Mutating an antibody Fv against a PadR family regulator

The target was a PadR family transcriptional regulator from an Acidobacteriota bacterium: MTHGKTSFTPGTPLPDHWFHILLALADDNRHGLGIIQEVTAQTDGHIQIWPGMLYLALKRMTDDGLVAETEPPMGFVAGGGRPRFYRITPLGRRACKTEADRHARLVNAARAKRILTRNL

The starting binder was an antibody Fv: VH: QVQLVQSGAEVKKPGASVKVSCKAFGYSFRFHYMHWVRQAPGQGLEWVGWIDPSTSSPKYAQKFQGRVTMTRDTSISTAYMELSRLRSDDTAVYYCARAQYNDDTEWLDVWGQGTMVTVSS VL: DIQMTQSPSSVSASVGDRVTIACRASQDIEDALNWYQQRPGKAPQLLIYAADNLQSGVPSRFSGSGSGTDFTLTINSLQPEDFATYYCQQEYTIYWTFGGGTKLEIK

Backbone model:
């Protein structure tokens, strides 16, 4: 039986753009444009998430309990309306940590195989 | 003051449905998950599921999948749990409870008074 | 589903005693473990979150410990108002589960 519609479980690999979104929310609550800007900044422009892809991911991640909508910051003013702000949930933090640990293990493997030869 | 007030006791026959309401006071209803937990007489707590009031997206415990529907009406800060095809072993007190959170954890900090649902022929 | 097993199912103790209640998870849940107290006829109330953090207003005689799969709740210097049933609950996944409960009777 495929799990399809059920939910994310800890230990399951995340899609790369989900990981970047979670990381972008790890230190601050952000609205959609803010998430895009932070992902771009944290990857030096190498990863750019299109708005359609972002909002589809946010819907799925919300359904899976990894992110949730939260109150906008006090005093925030947007020209055309009140954008939705998102927070990373405790489950989302655990998922992000698990994915970050997986990447760290790959870096260690690359170092052991002499692909990476410098201490970072 | 944060408070959850539930609808009154229900008596139902097997095969019927019941819908329990939970009205929230004193906080931003949209931004906290609402959980439902039941307790059969003399038994322990059993998690039924939760709903994200901002999106109406629910998650249900496996044993209730297909029989439970959780909804909400944000305009009146009210959550609902409907359980269908009732059996005698669905007799329980049903609680709603608000999820509180910090960066690392979630917990149920405010509980409704409970709604007794009795299923008998 | 993550199964949560509490032991003992009940315990009798005297005022002033130290009581320890155990909770075991069927898998590693890190510190994602909460404890609730339920007095007869009342809704449950949060006691401890994230294994060892006391909720505001909870007396310091309560403490929690553990991580991974094995957790304990300890009540030092038991008081008459501590007569209740205690439940552990995991929040490690979006599908929460409670332990079966431990009924504490004061003698």

The site included target helix residues T62, D63, D64, P90, L91, R93 and R94, strand residues A68, E69 and R87, and loop residues F8, P10, G65, T70, E71 and P72. It thus had an acidic stretch from D63 to E71 and a basic one from R87 to R94.

The structures, and whether each mutation helped, hurt or preserved binding, were computed rather than measured. Binder residues are labelled heavy or light and numbered sequentially along each chain. Every step was built on and compared with the best design so far, called the reference.

Step 1 was heavy D52→N + heavy D103→K + light I94→V. Heavy D52 grazed target T62, heavy D103 in CDR-H3 formed a salt bridge and a backbone hydrogen bond with target R93, and light I94 rested against target D64 and L91. Predicted binding was essentially unchanged, and the starting design remained the reference. Heavy K103 gave up the salt bridge but kept the backbone bond and packing, suggesting that this charge pair was dispensable. The shorter light V94 made only faint contact, and heavy K59 lost a hydrogen bond to the backbone of target D63.

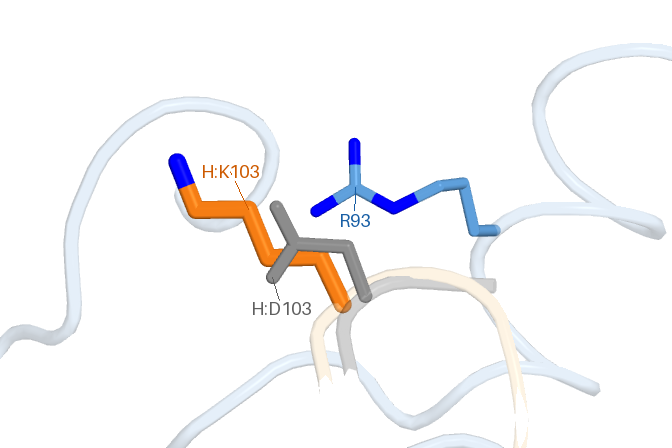
Heavy D103→K beside target R93, with the old side chain in gray, the new one in orange and the target in blue. Each close-up shows one of several predicted models, with close polar atoms joined by dashes; a bond that most other predictions lack is treated as absent in the text.

Step 2 combined heavy F31→W + light Y92→W + light Y95→P. Heavy F31 in CDR-H1 lay across target E69, T70 and E71. In CDR-L3, light Y92 held target R94 through packing and a backbone hydrogen bond, while light Y95 brushed target T6. The variant was far less likely to bind, by the model, and was discarded. No reliable pose emerged, so contacts could not explain the loss. Proline restricts the backbone and may have distorted CDR-L3.

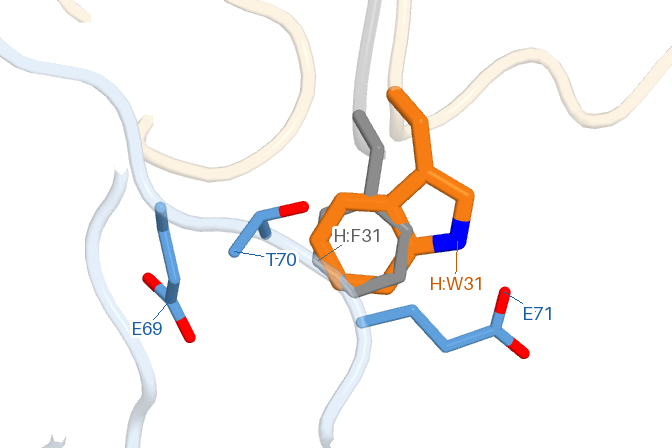
Heavy F31→W with target E69, T70 and E71.

Step 3 tried heavy F31→L + light A32→V + light Y95→H. This replaced the ring lying on target E69 to E71 and two residues in marginal contact, light A32 in CDR-L1 with target R94 and light Y95 with target T6. Predicted binding was greatly reduced, and the reference stood. The complex could not be placed with confidence, and any of the three mutations could have been responsible.

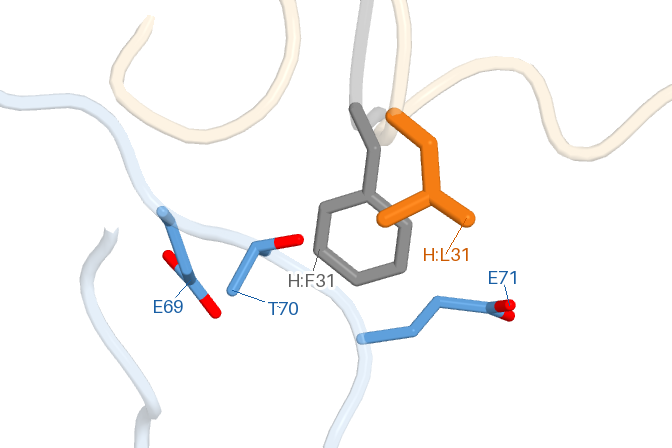
Heavy F31→L, overlaid on the reference pose, with target E69, T70 and E71.

Step 4 was heavy F31→W + heavy S54→A + light Y95→P. Heavy S54 in CDR-H2 shared target E69 with heavy F31, and light Y95 skimmed target T6. The model rated binding much less likely and gave no dependable pose, so nothing was kept. Every variant lacking light Y95 had fared badly, hinting that it supported the loop despite its slight target contact, although it was never changed alone.

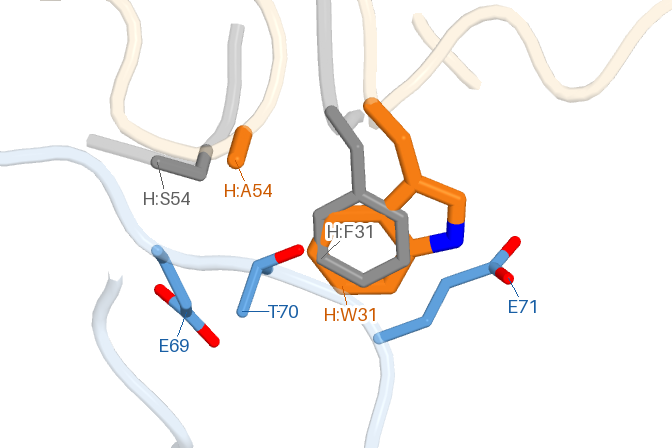
Heavy F31→W + heavy S54→A with target E69, T70 and E71.

Step 5 introduced heavy S57→R + heavy Y101→M + heavy E106→S. Heavy S57 in CDR-H2 hydrogen-bonded to target D63. In CDR-H3, heavy Y101 lay against target R87 and hydrogen-bonded to it, and heavy E106 leaned on target P90. Predicted binding was sharply reduced, leaving the reference in place. The pose was uncertain. Arginine might have seemed a match for target D63, but its bulk, or the disturbance of three contacts at once, may have outweighed any attraction.

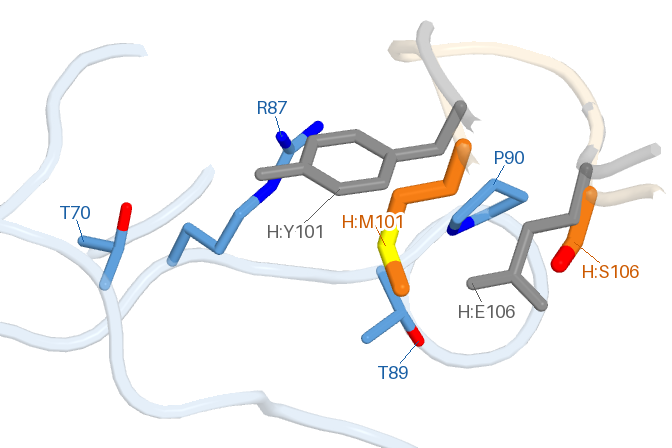
Heavy Y101→M + heavy E106→S with target T70, R87, T89 and P90.

Step 6 was heavy S28→E + heavy R30→D + light I94→T. In CDR-H1, heavy S28 hydrogen-bonded to target E71, and heavy R30 paired with target E69 while sitting near the like charge of target R84. Light I94 contacted target D64 and L91. By the model, this variant was far less likely to bind, and it was dropped. With no trustworthy pose, the cause could only be inferred: two new carboxylates may have been repelled by the target's glutamates.

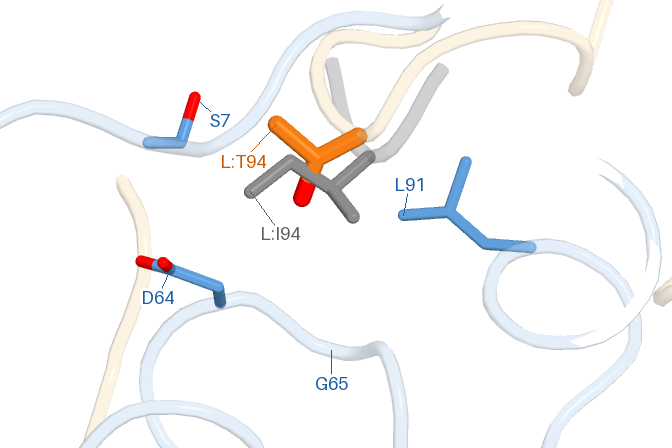
Light I94→T, overlaid on the reference pose, with target S7, D64, G65 and L91.

Step 7 tested heavy S54→E + heavy Y101→V + heavy E106→Y, whose original residues sat against target E69, R87 and P90, respectively. Predicted binding was again much reduced, with no reliable structure, and the reference stayed. A glutamate beside target E69 was a plausible liability, as was the altered shape of two CDR-H3 side chains.

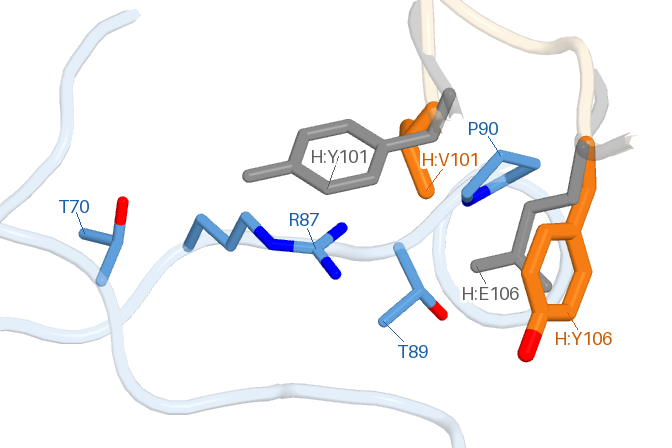
Heavy E106→Y + heavy Y101→V, overlaid on the reference pose, with target T70, R87, T89 and P90.

Step 8 was heavy S28→T + heavy F31→I + light Y92→F. Heavy S28 bonded to target E71, heavy F31 covered target E69 to E71, and light Y92 held target R94. The variant was less likely to bind, by the model, and was set aside. All those contacts survived, and heavy T28 added packing against target E71, so they did not explain the decline. Branched isoleucine may have fitted this surface less well than a flat ring.

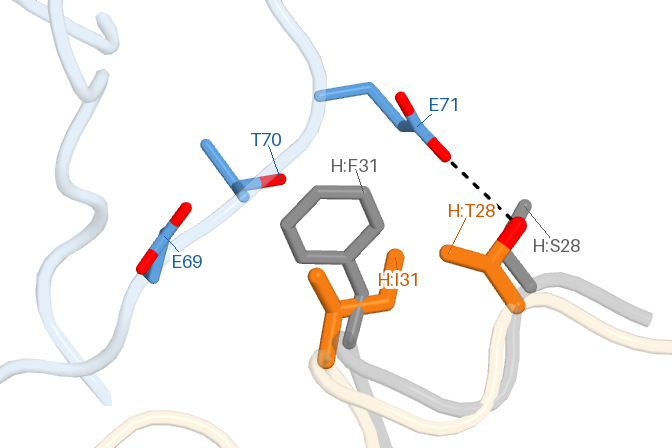
Heavy F31→I + heavy S28→T with target E69, T70 and E71.

Step 9 combined heavy S54→A + heavy D103→K + heavy T105→N. Heavy S54 touched target E69, heavy D103 was salt-bridged to target R93, and heavy T105 grazed target P90. Predicted binding was improved, and this became the reference. Heavy A54 still met target E69. Heavy K103 kept the backbone bond and packing with target R93 despite their like charges, and neighbouring heavy D104 took over the salt bridge. That exchange may have offset the charge reversal, but no single mutation could be credited with the gain.

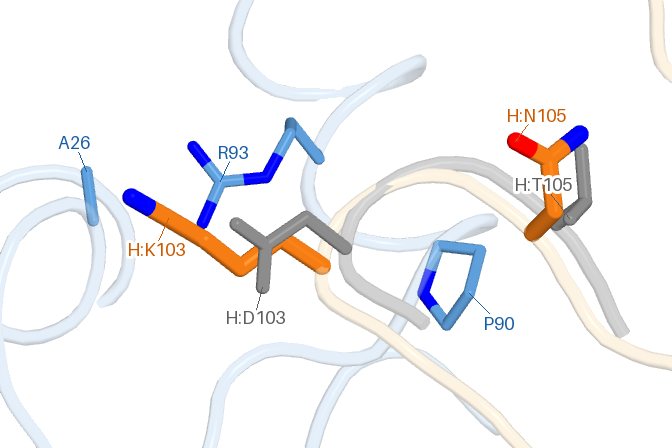
Heavy D103→K + heavy T105→N with target A26, P90 and R93.

Step 10 was heavy F31→W + heavy T55→A + light T93→G. Heavy F31 spanned target E69 to E71, heavy T55 in CDR-H2 pressed against target T62, and light T93 in CDR-L3 brushed target L91. The model judged the variant more likely to bind, and all three mutations were carried forward. Heavy W31 covered the same residues, while heavy A55 and light G93 made only glancing contact. Lost elsewhere were the heavy S28 bond to target E71, heavy S57 packing against target D63, and the heavy D104 bridge to target R93. The contacts therefore did not explain the gain, though the broader ring may have helped. Tryptophan's acceptance here pointed toward light Y95→P as the trouble in steps 2 and 4.

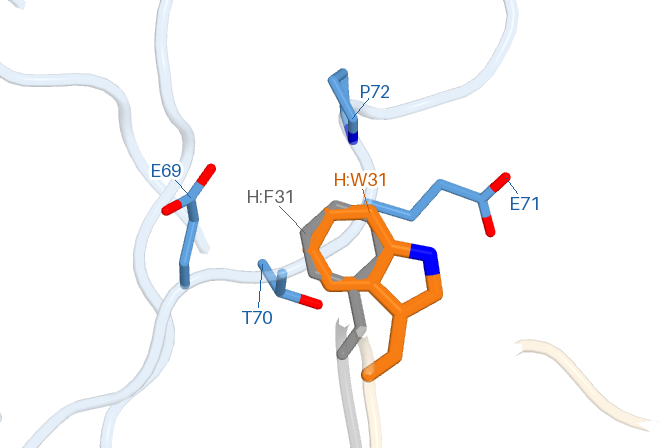
Heavy F31→W with target E69, T70, E71 and P72.

Step 11 tried heavy R30→N + heavy W50→N + heavy Y101→E. Heavy R30 paired with target E69, heavy W50 in CDR-H2 lay over target D64 and G65, and heavy Y101 rested on target R87. Predicted binding was about the same, so the reference was retained. Neither asparagine held a steady contact, and heavy K59 lost its salt bridge to target D64. However, heavy E101 formed one with target R87 and packed against both it and target P90, which may have balanced the losses.

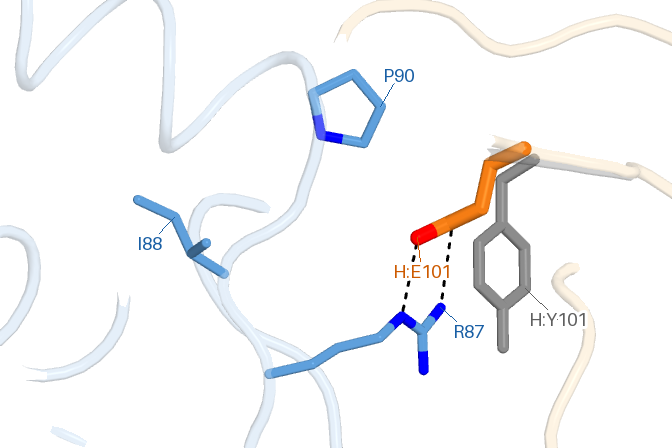
Heavy Y101→E with target R87, I88 and P90.

Step 12 was heavy D52→N + light E30→D + light Y92→W. Heavy D52 in CDR-H2 skimmed target T62, A68 and E69. Light E30 in CDR-L1 just reached target R94, which light Y92 held closely. Predicted binding was reduced, and the mutations were not kept. Light W92 preserved the packing and backbone bond, heavy N52 no longer reached target E69, and light D30 had no stable contact. The shorter acid may have weakened attraction to target R94, though such small contact changes were thin evidence.

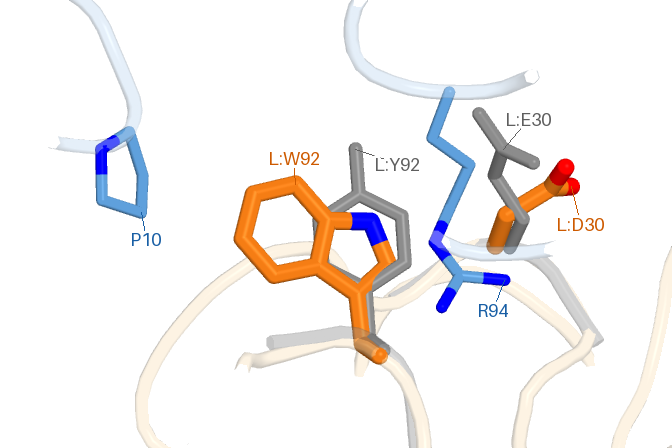
Light Y92→W + light E30→D with target P10 and R94.

Step 13 introduced heavy A54→L + light E30→D + light E91→D. Heavy A54 sat against target E69. Light E30 grazed target R94, and light E91 in CDR-L3 gripped it with a salt bridge and a backbone hydrogen bond. The variant was far less likely to bind, by the model, and was discarded. Light D91 kept only the backbone bond, and light D30 fell out of contact, suggesting that aspartate was too short to reach the arginine's charge. Heavy L54 still touched target E69 and heavy S57 regained packing with target D63, but a cost from leucine's bulk could not be excluded.

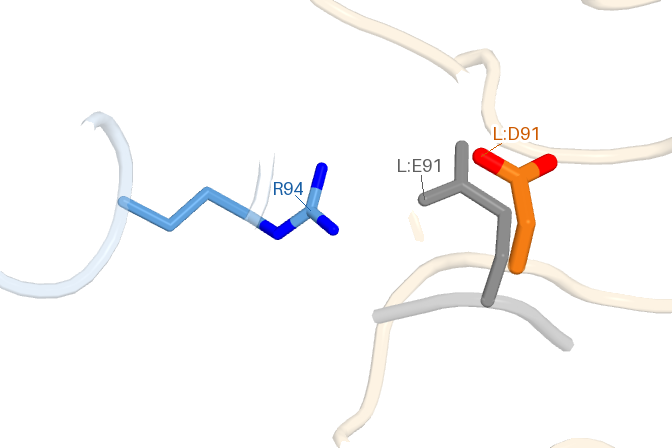
Light E91→D with target R94.

Step 14 was light D31→N + light Y92→W + light I94→V. Light D31 in CDR-L1 had no lasting target contact, light Y92 held target R94, and light I94 now lay against target F8, P10 and L91. Predicted binding was effectively unchanged, and the reference stood. Light N31 stayed clear of the target, light W92 kept both interactions, and light V94 lost only target P10. Tryptophan thus seemed tolerable, shifting suspicion in step 12 toward its companions.

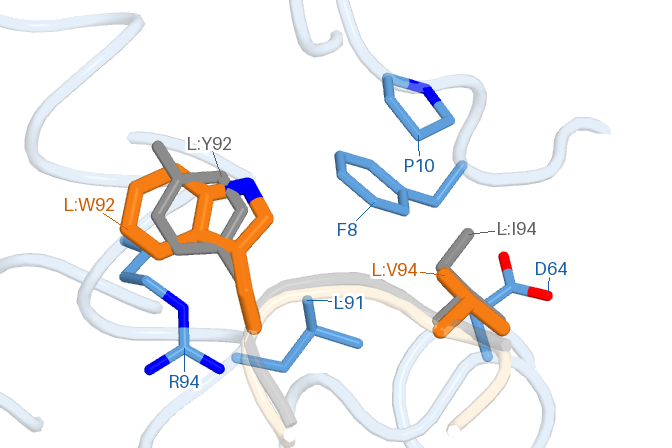
Light I94→V + light Y92→W with target F8, P10, D64, L91 and R94.

Step 15 combined heavy Y33→F + heavy P58→T + light D31→N. Heavy Y33 in CDR-H1 rested on target A68, heavy P58 in CDR-H2 brushed target D63, and light D31 made no steady contact. Predicted binding was improved, giving a new reference. The three positions kept much the same contacts, so the tyrosine hydroxyl appeared unnecessary against alanine. Elsewhere, heavy S57 gained packing with target T62, heavy D104 recovered its bridge to target R93, and light I94 lost its packing with target L91. Replacing proline may have let CDR-H2 settle differently, though that was not tested alone.

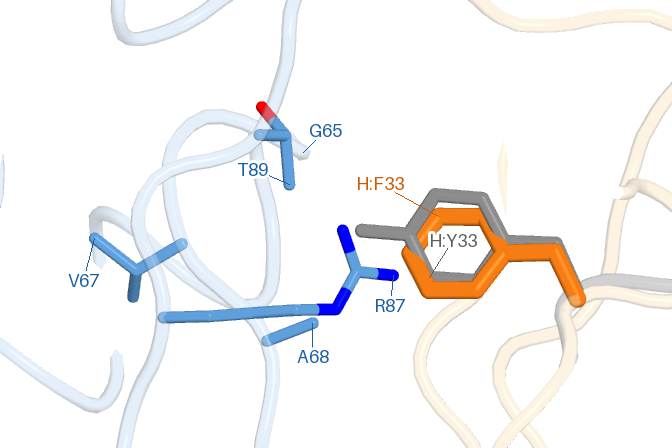
Heavy Y33→F with target G65, V67, A68, R87 and T89.

Step 16 was heavy E106→V + light E30→V + light G93→S. The old residues made faint contact with target P90, R94 and L91, respectively. The model found binding less likely, and the reference was kept. Heavy V106 packed against target P90, light S93 remained marginal, heavy Y101 regained its hydrogen bond to target R87, and light I94 returned to target L91. Light V30, however, lost touch with target R94. Removing two acids near the target's basic stretch may have cost more than the added contacts supplied.

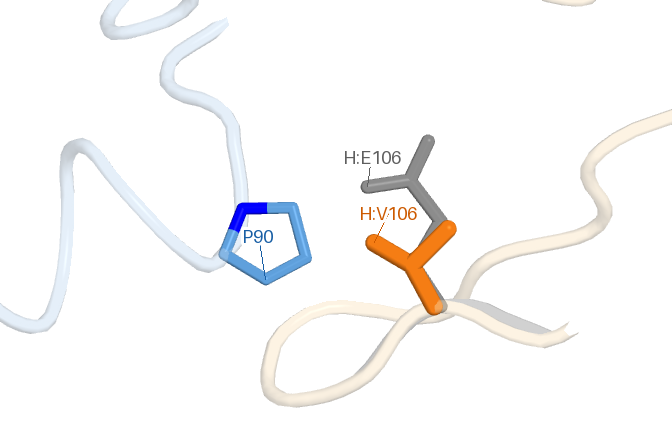
Heavy E106→V with target P90.

The best design came from step 15 and was far more likely to bind than the start, by the model. It carried heavy F31→W + Y33→F + S54→A + T55→A + P58→T + D103→K + T105→N and light D31→N + T93→G, and its interface was predicted with confidence.

Its sequence was: VH: QVQLVQSGAEVKKPGASVKVSCKAFGYSFRWHFMHWVRQAPGQGLEWVGWIDPAASSTKYAQKFQGRVTMTRDTSISTAYMELSRLRSDDTAVYYCARAQYNKDNEWLDVWGQGTMVTVSS VL: DIQMTQSPSSVSASVGDRVTIACRASQDIENALNWYQQRPGKAPQLLIYAADNLQSGVPSRFSGSGSGTDFTLTINSLQPEDFATYYCQQEYGIYWTFGGGTKLEIK

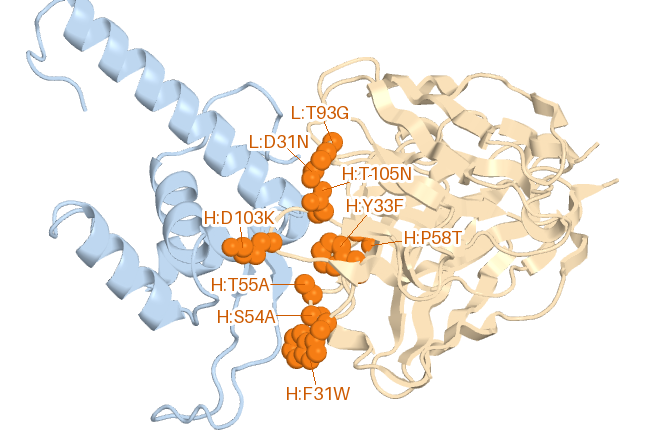
The final complex, with the target in pale blue, the binder in pale orange and side chains that differ from the start as orange spheres.

Along the target's acidic stretch, the predictions favored an aromatic ring at heavy 31 over target E69 to E71, another at heavy 33 on target A68, and a small residue at heavy 54. Heavy W50 covered target G65, heavy S57 hydrogen-bonded to target D63, and heavy K59 paired with target D64. Along the basic stretch, they favored acids that reached the arginines: heavy D104 for target R93 and light E91 for target R94, with light E30 nearby. Heavy 103 and an aromatic light 92 added packing and backbone bonds to those arginines. Tyrosine or glutamate at heavy 101 suited target R87, and a hydrophobic light 94 suited target F8 and P10.

The predictions disfavored replacing light Y95, shortening or removing the light-chain glutamates near target R94, adding acids opposite target E69 and E71, and putting aliphatic residues at heavy 31 or larger ones at heavy 54. Every replacement of heavy E106 also accompanied a loss. Because the mutations always came in groups, each of these preferences remained an inference.